# Fitting a minibinder to carbon monoxide dehydrogenase

How does a small protein grip a surface where oily side chains lie among glycines and charged groups? Nonpolar atoms gain from escaping water, polar atoms pay for it unless they find a partner, and everything has to fit. That was the problem posed by this site on carbon monoxide dehydrogenase from Sulfobacillus.

The target sequence: MKTYQGIVVMDAPLNVVWDFVQDPDAIGRCMPDVVEYQVLDDRHLHAKVRVGVGPVRAVFDMNAAIELLPEPYHARLDAQGGGMGSGFHLLSTMHITQESGQVSLNWIADVSVSGPLATLGGRLLDNQVKKITEQVFENIRQGVAAQLAE

The starting minibinder, 93 residues long: EEITEEEMEAFDNGNPTANPGVNPDDLDDEELLEYIKANKKLMKRMLRQIKSWGKKHGESAKEVKRKLKMAKEFLEGIEFLIEIKKYLIKQAQ

Structure prediction before any mutation:
Amino acid sequence: MKTYQGIVVMDAPLNVVWDFVQDPDAIGRCMPDVVEYQVLDDRHLHAKVRVGVGPVRAVFDMNAAIELLPEPYHARLDAQGGGMGSGFHLLSTMHITQESGQVSLNWIADVSVSGPLATLGGRLLDNQVKKITEQVFENIRQGVAAQLAE
Amino acid sequence: EEITEEEMEAFDNGNPTANPGVNPDDLDDEELLEYIKANKKLMKRMLRQIKSWGKKHGESAKEVKRKLKMAKEFLEGIEFLIEIKKYLIKQAQ
């Protein structure tokens, strides 16, 4: 298990960001290199995503669940899936704050990987997991911006 | 060569390895590629022997089918890593 964290700063109203992160359709659009996704209910989605380096690519399946936490503007994203004989589990806590008209999404993610990618991947796996995890939260920033421009 | 009991147990636990005790984080690029290739050879041997192993150990047709699927998927992941690593080594030259 490896832990990653970051902050995404947005010029957006707090309520817009909060509504976005708890919407599984919005989260589905934020999956990196998504092939397709299906919203299953108010809190769950299934997605197929491409993962790879250069011309070497594969399709991975995932299910994601969104949970609202007791503290205000705290949510949890639980994503599980796999491909190429490997599995993964991402568990992320998100906390949204507002200062001086800017909104920050503070995130911490614990990621576990199993199978040949975990056993044999070494530093390559670590670099890709970090990149993909960070891309999800950057895609949230971009998705909020796109929604506001509509 | 015949698959050992230890090798089959590691496979059943989802962690097959030709090089027990080797940490891939300690390997340079060429060493890592050879490490992955060694595990490819193990998985090919596994795939060839799953049916005979199952017959020898009284496994159901369903269990043999599950192991075959699992070995094929594992080999697919190994091939994926080999191709990624070859690409990255080539890009660094």

Every structure and binding effect here was computed, and none was measured. Residues belong to the binder unless called the target's. Each mutant was built on the best design so far and compared with it.

## 1. Y to S at position 87

Predicted affinity decreased with Y to S at position 87, so tyrosine stayed. From the binder's third helix, its ring had lain against target V53, G54 and P55, whereas serine only grazed target V53. A broad ring probably covered this turn in a way that a short polar group could not.

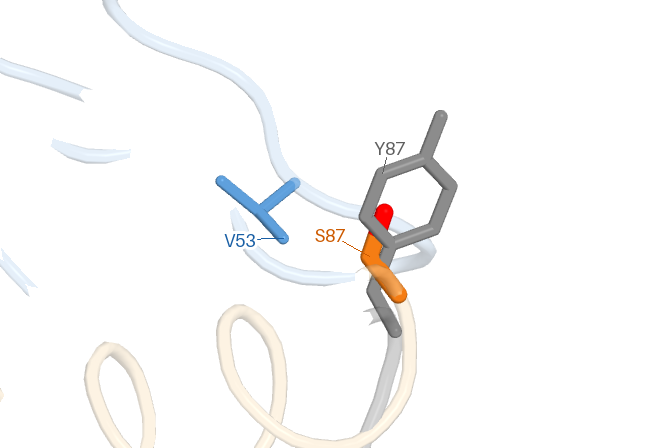
Y to S at position 87 beside target V53, with the old binder laid onto the new pose, the old side chain gray, the new one orange and the target blue. These views use one predicted model apiece and draw its polar contacts as dashes; the text goes by what most predictions agree on, which may be fewer bonds.

## 2. I to T at position 78, K to I at position 85

Together, I to T at position 78 and K to I at position 85 came out ahead in the prediction, and both were carried forward. On the third helix, I78 had rested on target L120, while threonine just brushed target P116. K85 had lacked a steady partner, and isoleucine lightly touched target L120 and L124. Replacing a charge near those leucines may have helped, but neither substitution was tested alone.

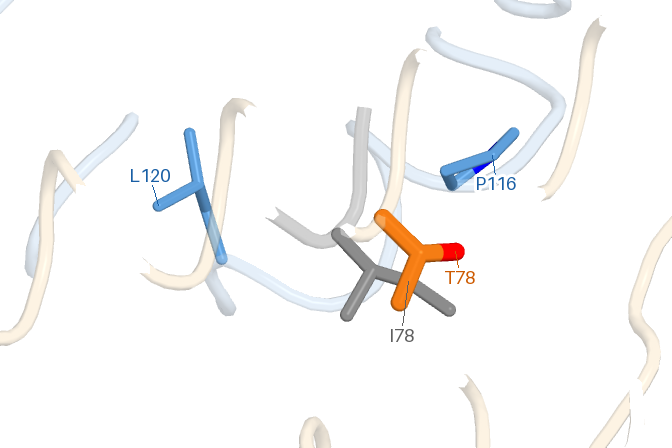
I to T at position 78, with target P116 and L120.

## 3. L to E at position 27, F to N at position 80

The mutant combining L to E at position 27 with F to N at position 80 ranked far worse and was dropped. F80 had spread from the third helix across target V56, R57, A58, F60, M84 and L117; asparagine reached only target V56 and M84. Loop position 27 lost a faint touch on target R123. The missing ring seemed the likelier cause, though this pair could not establish that.

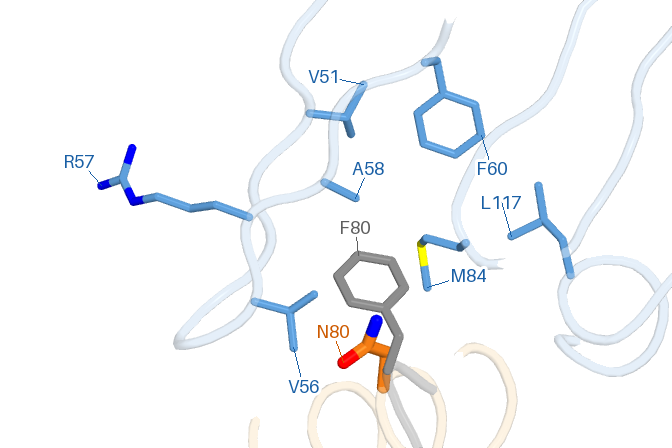
F to N at position 80, among target V56, R57, A58, F60, M84 and L117.

## 4. D to S at position 28

D to S at position 28 left predicted affinity about the same and was not kept. This loop aspartate had no lasting contact, and serine merely skimmed target R123, suggesting that little depended on the charge.

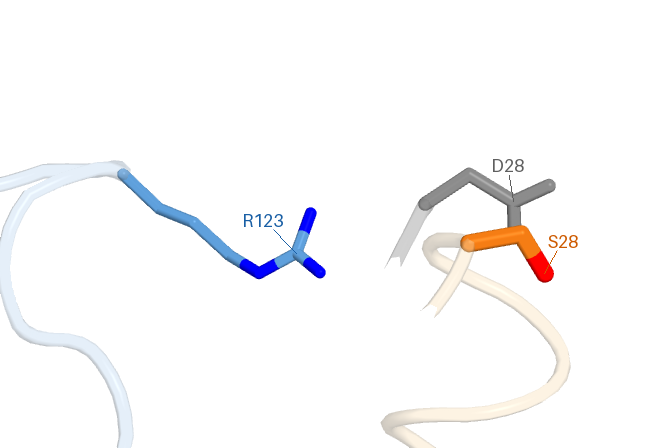
D to S at position 28, near target R123.

## 5. L to P at position 81, I to V at position 84

With L to P at position 81 and I to V at position 84, predicted affinity decreased sharply, and both were discarded. L81 had met target P116, L117 and L120, and I84 had met target V53 and V56. The mutant could not be placed reliably, so its contacts were unknown. Proline lacks the backbone NH that a helix needs and may have disrupted the third helix.

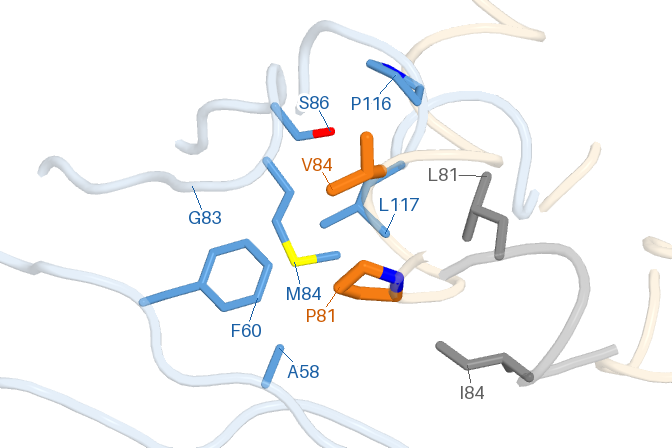
L to P at position 81 and I to V at position 84, laid onto the earlier pose near target F60, M84, P116 and L117.

## 6. Q to L at position 91

The prediction hardly moved for Q to L at position 91, and glutamine remained. Neither side chain engaged the target from this end of the third helix, and contact shifts elsewhere brought no net benefit.

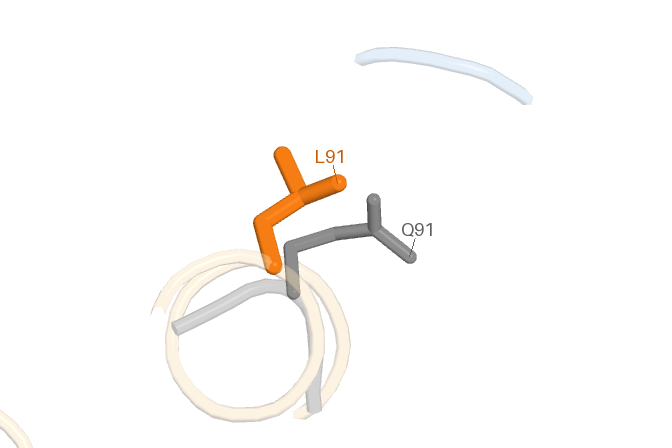
Q to L at position 91, with no target residue close enough to draw.

## 7. L to A at position 81

L to A at position 81 increased predicted affinity, making this the best design so far. Leucine had touched target P116, L117 and L120, and alanine retained only the last. Elsewhere, some contacts lapsed, but I84 reached target L120, while target R123 gained packing from L32 and a hydrogen bond from the backbone of L27. A small, helix-friendly side chain plausibly let the surrounding residues settle more favorably.

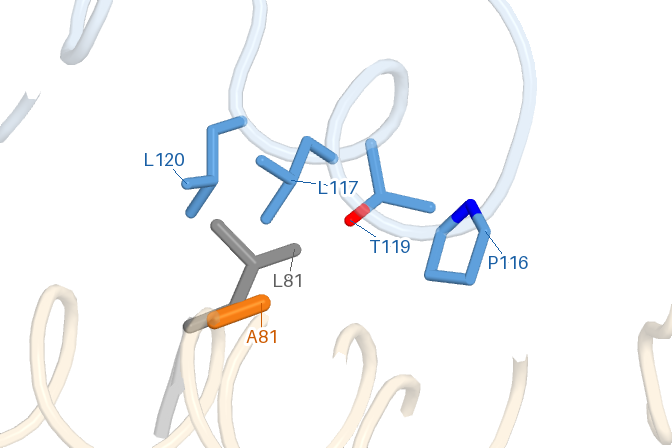
L to A at position 81, facing target P116, L117, T119 and L120.

## 8. I to L at position 36, K to E at position 62

Pairing I to L at position 36 with K to E at position 62 made no clear difference to the ranking, and neither was adopted. Leucine sat against target T119 from the second helix, just as isoleucine had. Position 62, on the third helix, made no steady contact with either charge.

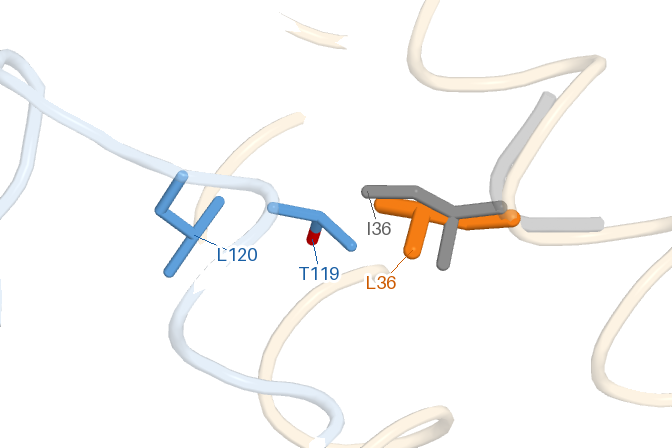
I to L at position 36, with target T119 and L120.

## 9. P to E at position 24, A to W at position 81

A much weaker binder was expected from P to E at position 24 with A to W at position 81, so the pair was rejected. Loop position 24 loosened its hold on target T119. Where alanine had met only target L120, tryptophan added target F60, P116 and L117 and a hydrogen bond to target S86. Yet the backbone hydrogen bond between G77 and target M84 vanished, as did L32's packing on target R123. The bulky ring may have displaced the binder, although losing the loop's rigid proline could also have mattered.

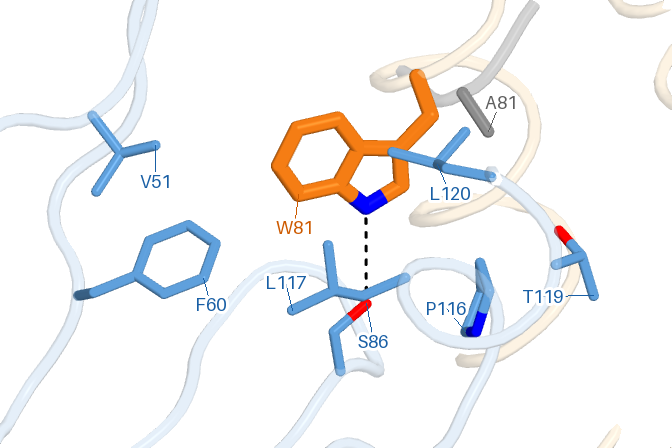
A to W at position 81, among target F60, S86, P116, L117 and L120.

## 10. G to A at position 77

G to A at position 77 came out behind in the prediction, and glycine was retained. Alanine pressed against target M84, P116 and L117, but gave up glycine's backbone-to-backbone hydrogen bond with target M84. Even a methyl group apparently hindered the third helix's close approach.

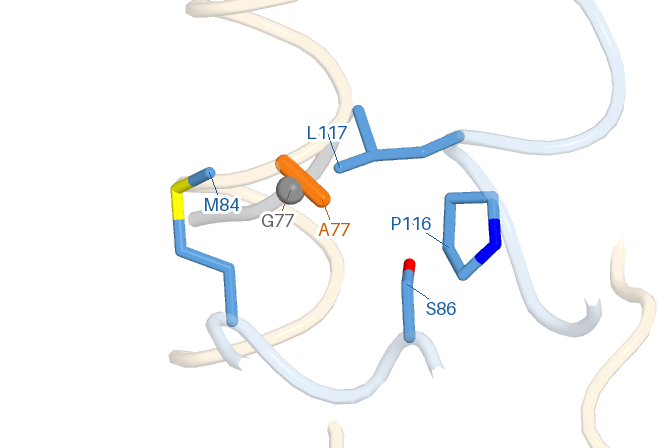
G to A at position 77, beside target M84, S86, P116 and L117.

## 11. F to W at position 74

Predicted affinity held roughly steady with F to W at position 74, which was set aside. Both rings reached from the third helix to target P116, with tryptophan trading target G85 for target G115. The extra surface seemed to add nothing.

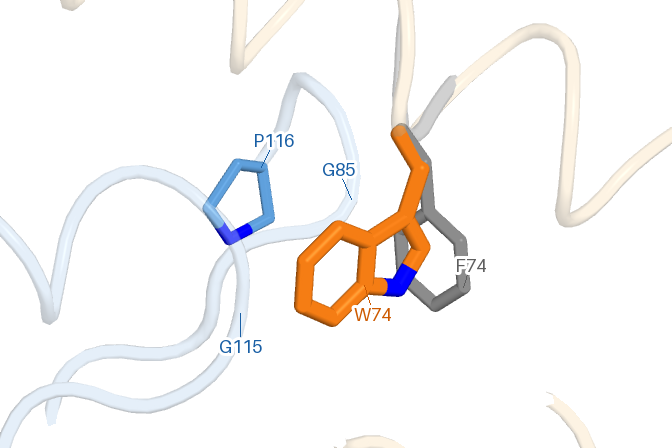
F to W at position 74, with target G85, G115 and P116.

## 12. F to Q at position 74

F to Q at position 74 ranked about level, so phenylalanine stayed. Glutamine lost target G85 but still lay against target P116, implying that this position did not require an aromatic ring.

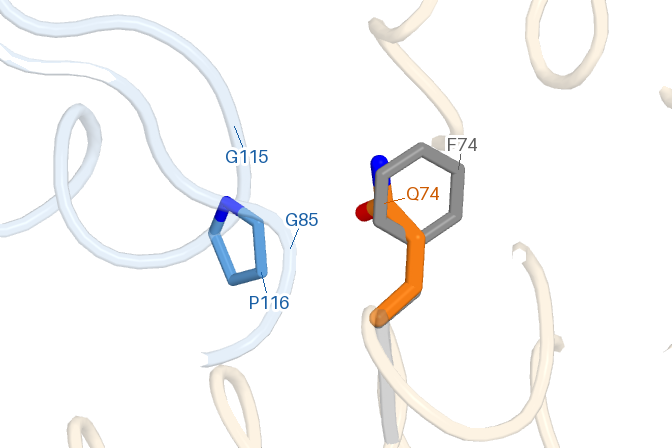
F to Q at position 74, with target G85, G115 and P116.

## 13. F to N at position 80

On its own, F to N at position 80 was expected to reduce affinity and was not retained. Asparagine hydrogen-bonded to the backbone of target M84 but surrendered target R57, A58, F60 and L117, and G77 lost its backbone bond. The new polar link apparently could not replace the ring's broad packing.

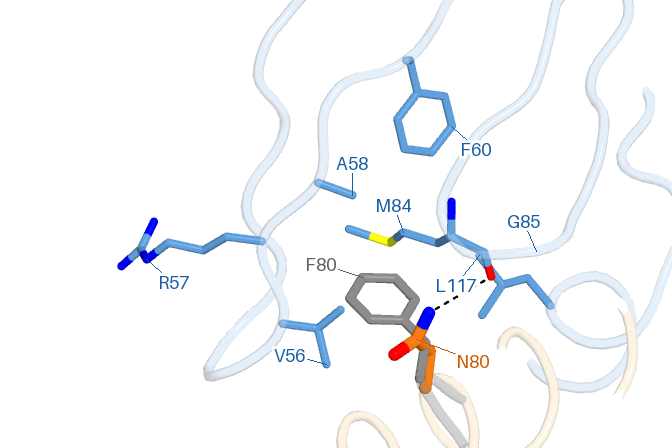
F to N at position 80, among target V56, R57, A58, F60, M84 and L117.

## 14. I to L at position 36, A to N at position 81

I to L at position 36 plus A to N at position 81 came out far behind in the prediction and went no further. Asparagine kept alanine's contact with target L120 and hydrogen-bonded to target T119 and the backbone of target P116. However, G77's backbone bond broke, F80 left target F60, and L36 only grazed target T119. Since L36 had been tolerated in mutant 8, suspicion fell on the larger, polar residue at position 81.

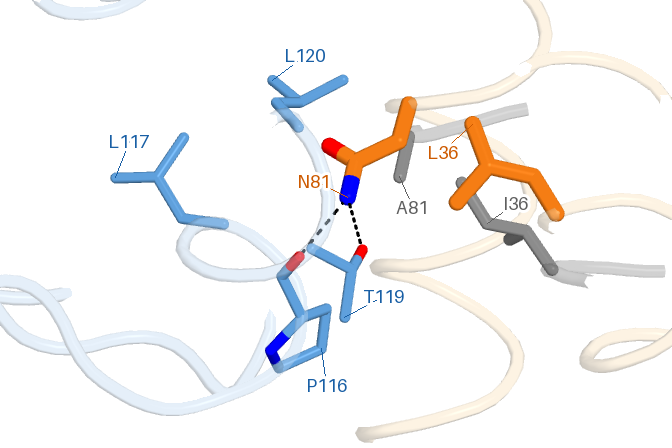
A to N at position 81 and I to L at position 36, with target P116, L117, T119 and L120.

## 15. A to L at position 81, I to V at position 84

Predicted affinity decreased greatly with A to L at position 81 and I to V at position 84, and neither was kept. Leucine added target L117 and T119, valine fell short of target L120, and L27 and L32 lost their links to target R123. Restoring leucine reversed the favorable substitution of mutant 7, which probably explained some of the loss; valine's share remained unknown.

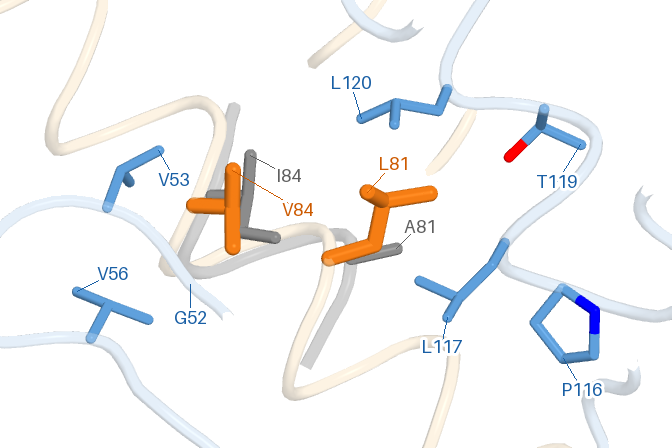
A to L at position 81 and I to V at position 84, with target V53, V56, L117, T119 and L120.

## 16. E to L at position 76, I to R at position 84

The combination of E to L at position 76 and I to R at position 84 ranked worse and was dropped. Position 76, on the third helix, stayed against target M84. Arginine kept target L120 and hydrogen-bonded to the backbone of target R123, but abandoned target V53 and V56. Losing isoleucine's nonpolar fit to those valines was a plausible cause, though not an isolated one.

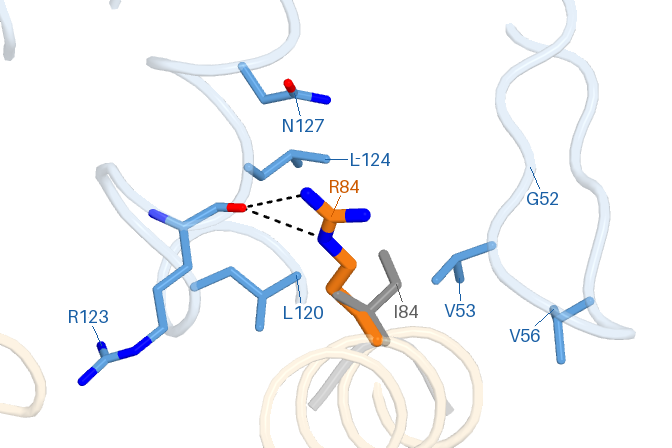
I to R at position 84, near target V53, V56, L120 and R123.

## 17. E to S at position 76

E to S at position 76 was essentially neutral in the prediction, and glutamate remained. Serine also rested on target M84, so neither length nor charge appeared important here.

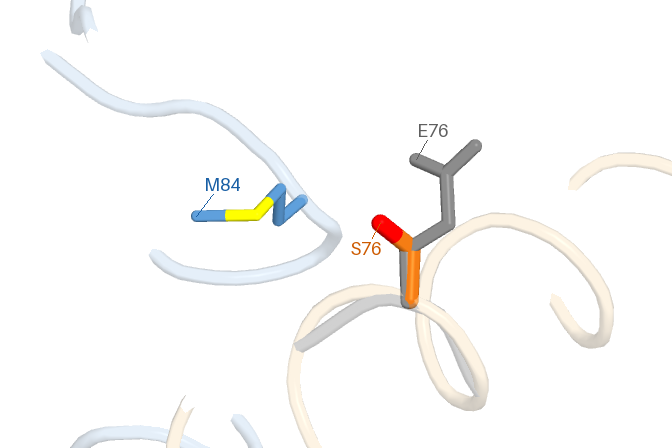
E to S at position 76, beside target M84.

## 18. L to H at position 32, F to I at position 74

A binder of similar strength was expected from L to H at position 32 with F to I at position 74, and the pair was not adopted. On the second helix, histidine kept target L120 and exchanged packing on target R123 for a hydrogen bond to the backbone of target T119. Isoleucine held target P116 but lost target G85. D29's salt bridge to target R123 disappeared while the preceding loop gained contacts, so gains and losses may have cancelled.

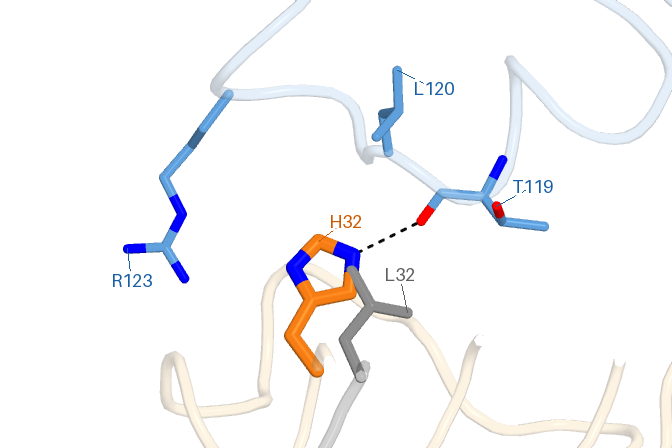
L to H at position 32, with target T119, L120 and R123.

## What the predictions favored

The overall best was mutant 7, which ranked far better than the start. It carried I to T at position 78, L to A at position 81 and K to I at position 85.

Its sequence: EEITEEEMEAFDNGNPTANPGVNPDDLDDEELLEYIKANKKLMKRMLRQIKSWGKKHGESAKEVKRKLKMAKEFLEGTEFAIEIIKYLIKQAQ

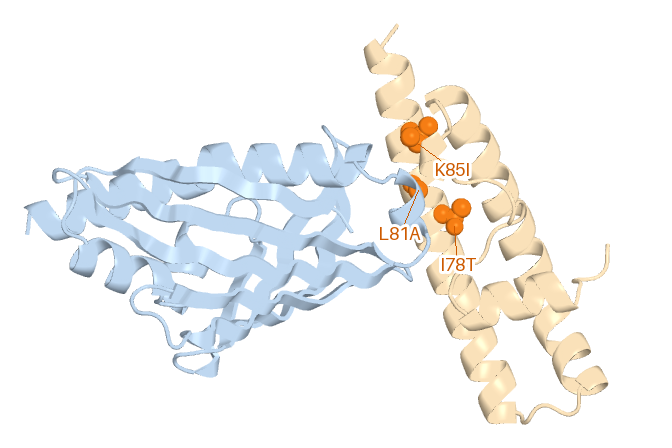
The final complex, with the target pale blue, the binder pale orange and side chains that differ from the start as orange spheres.

In this confidently modelled interface, the predictions favored substantial, largely nonpolar side chains along the third helix: F80 across the target's strands and its M84 and L117, Y87 over target V53 through V56, and, on less direct evidence, I84 between the target's valines and its L120. Around that core, L27, D29, L32 and L88 engaged target R123, while P24 and I36 met target T119. Positions 74 and 76 accepted varied chemistry.

The predictions also favored smallness where the helix came close, with glycine at position 77 for its backbone hydrogen bond and alanine at position 81. They argued against adding bulk at either, putting proline in that helix, or exchanging the nonpolar anchors for polar groups, even when a new hydrogen bond came in return.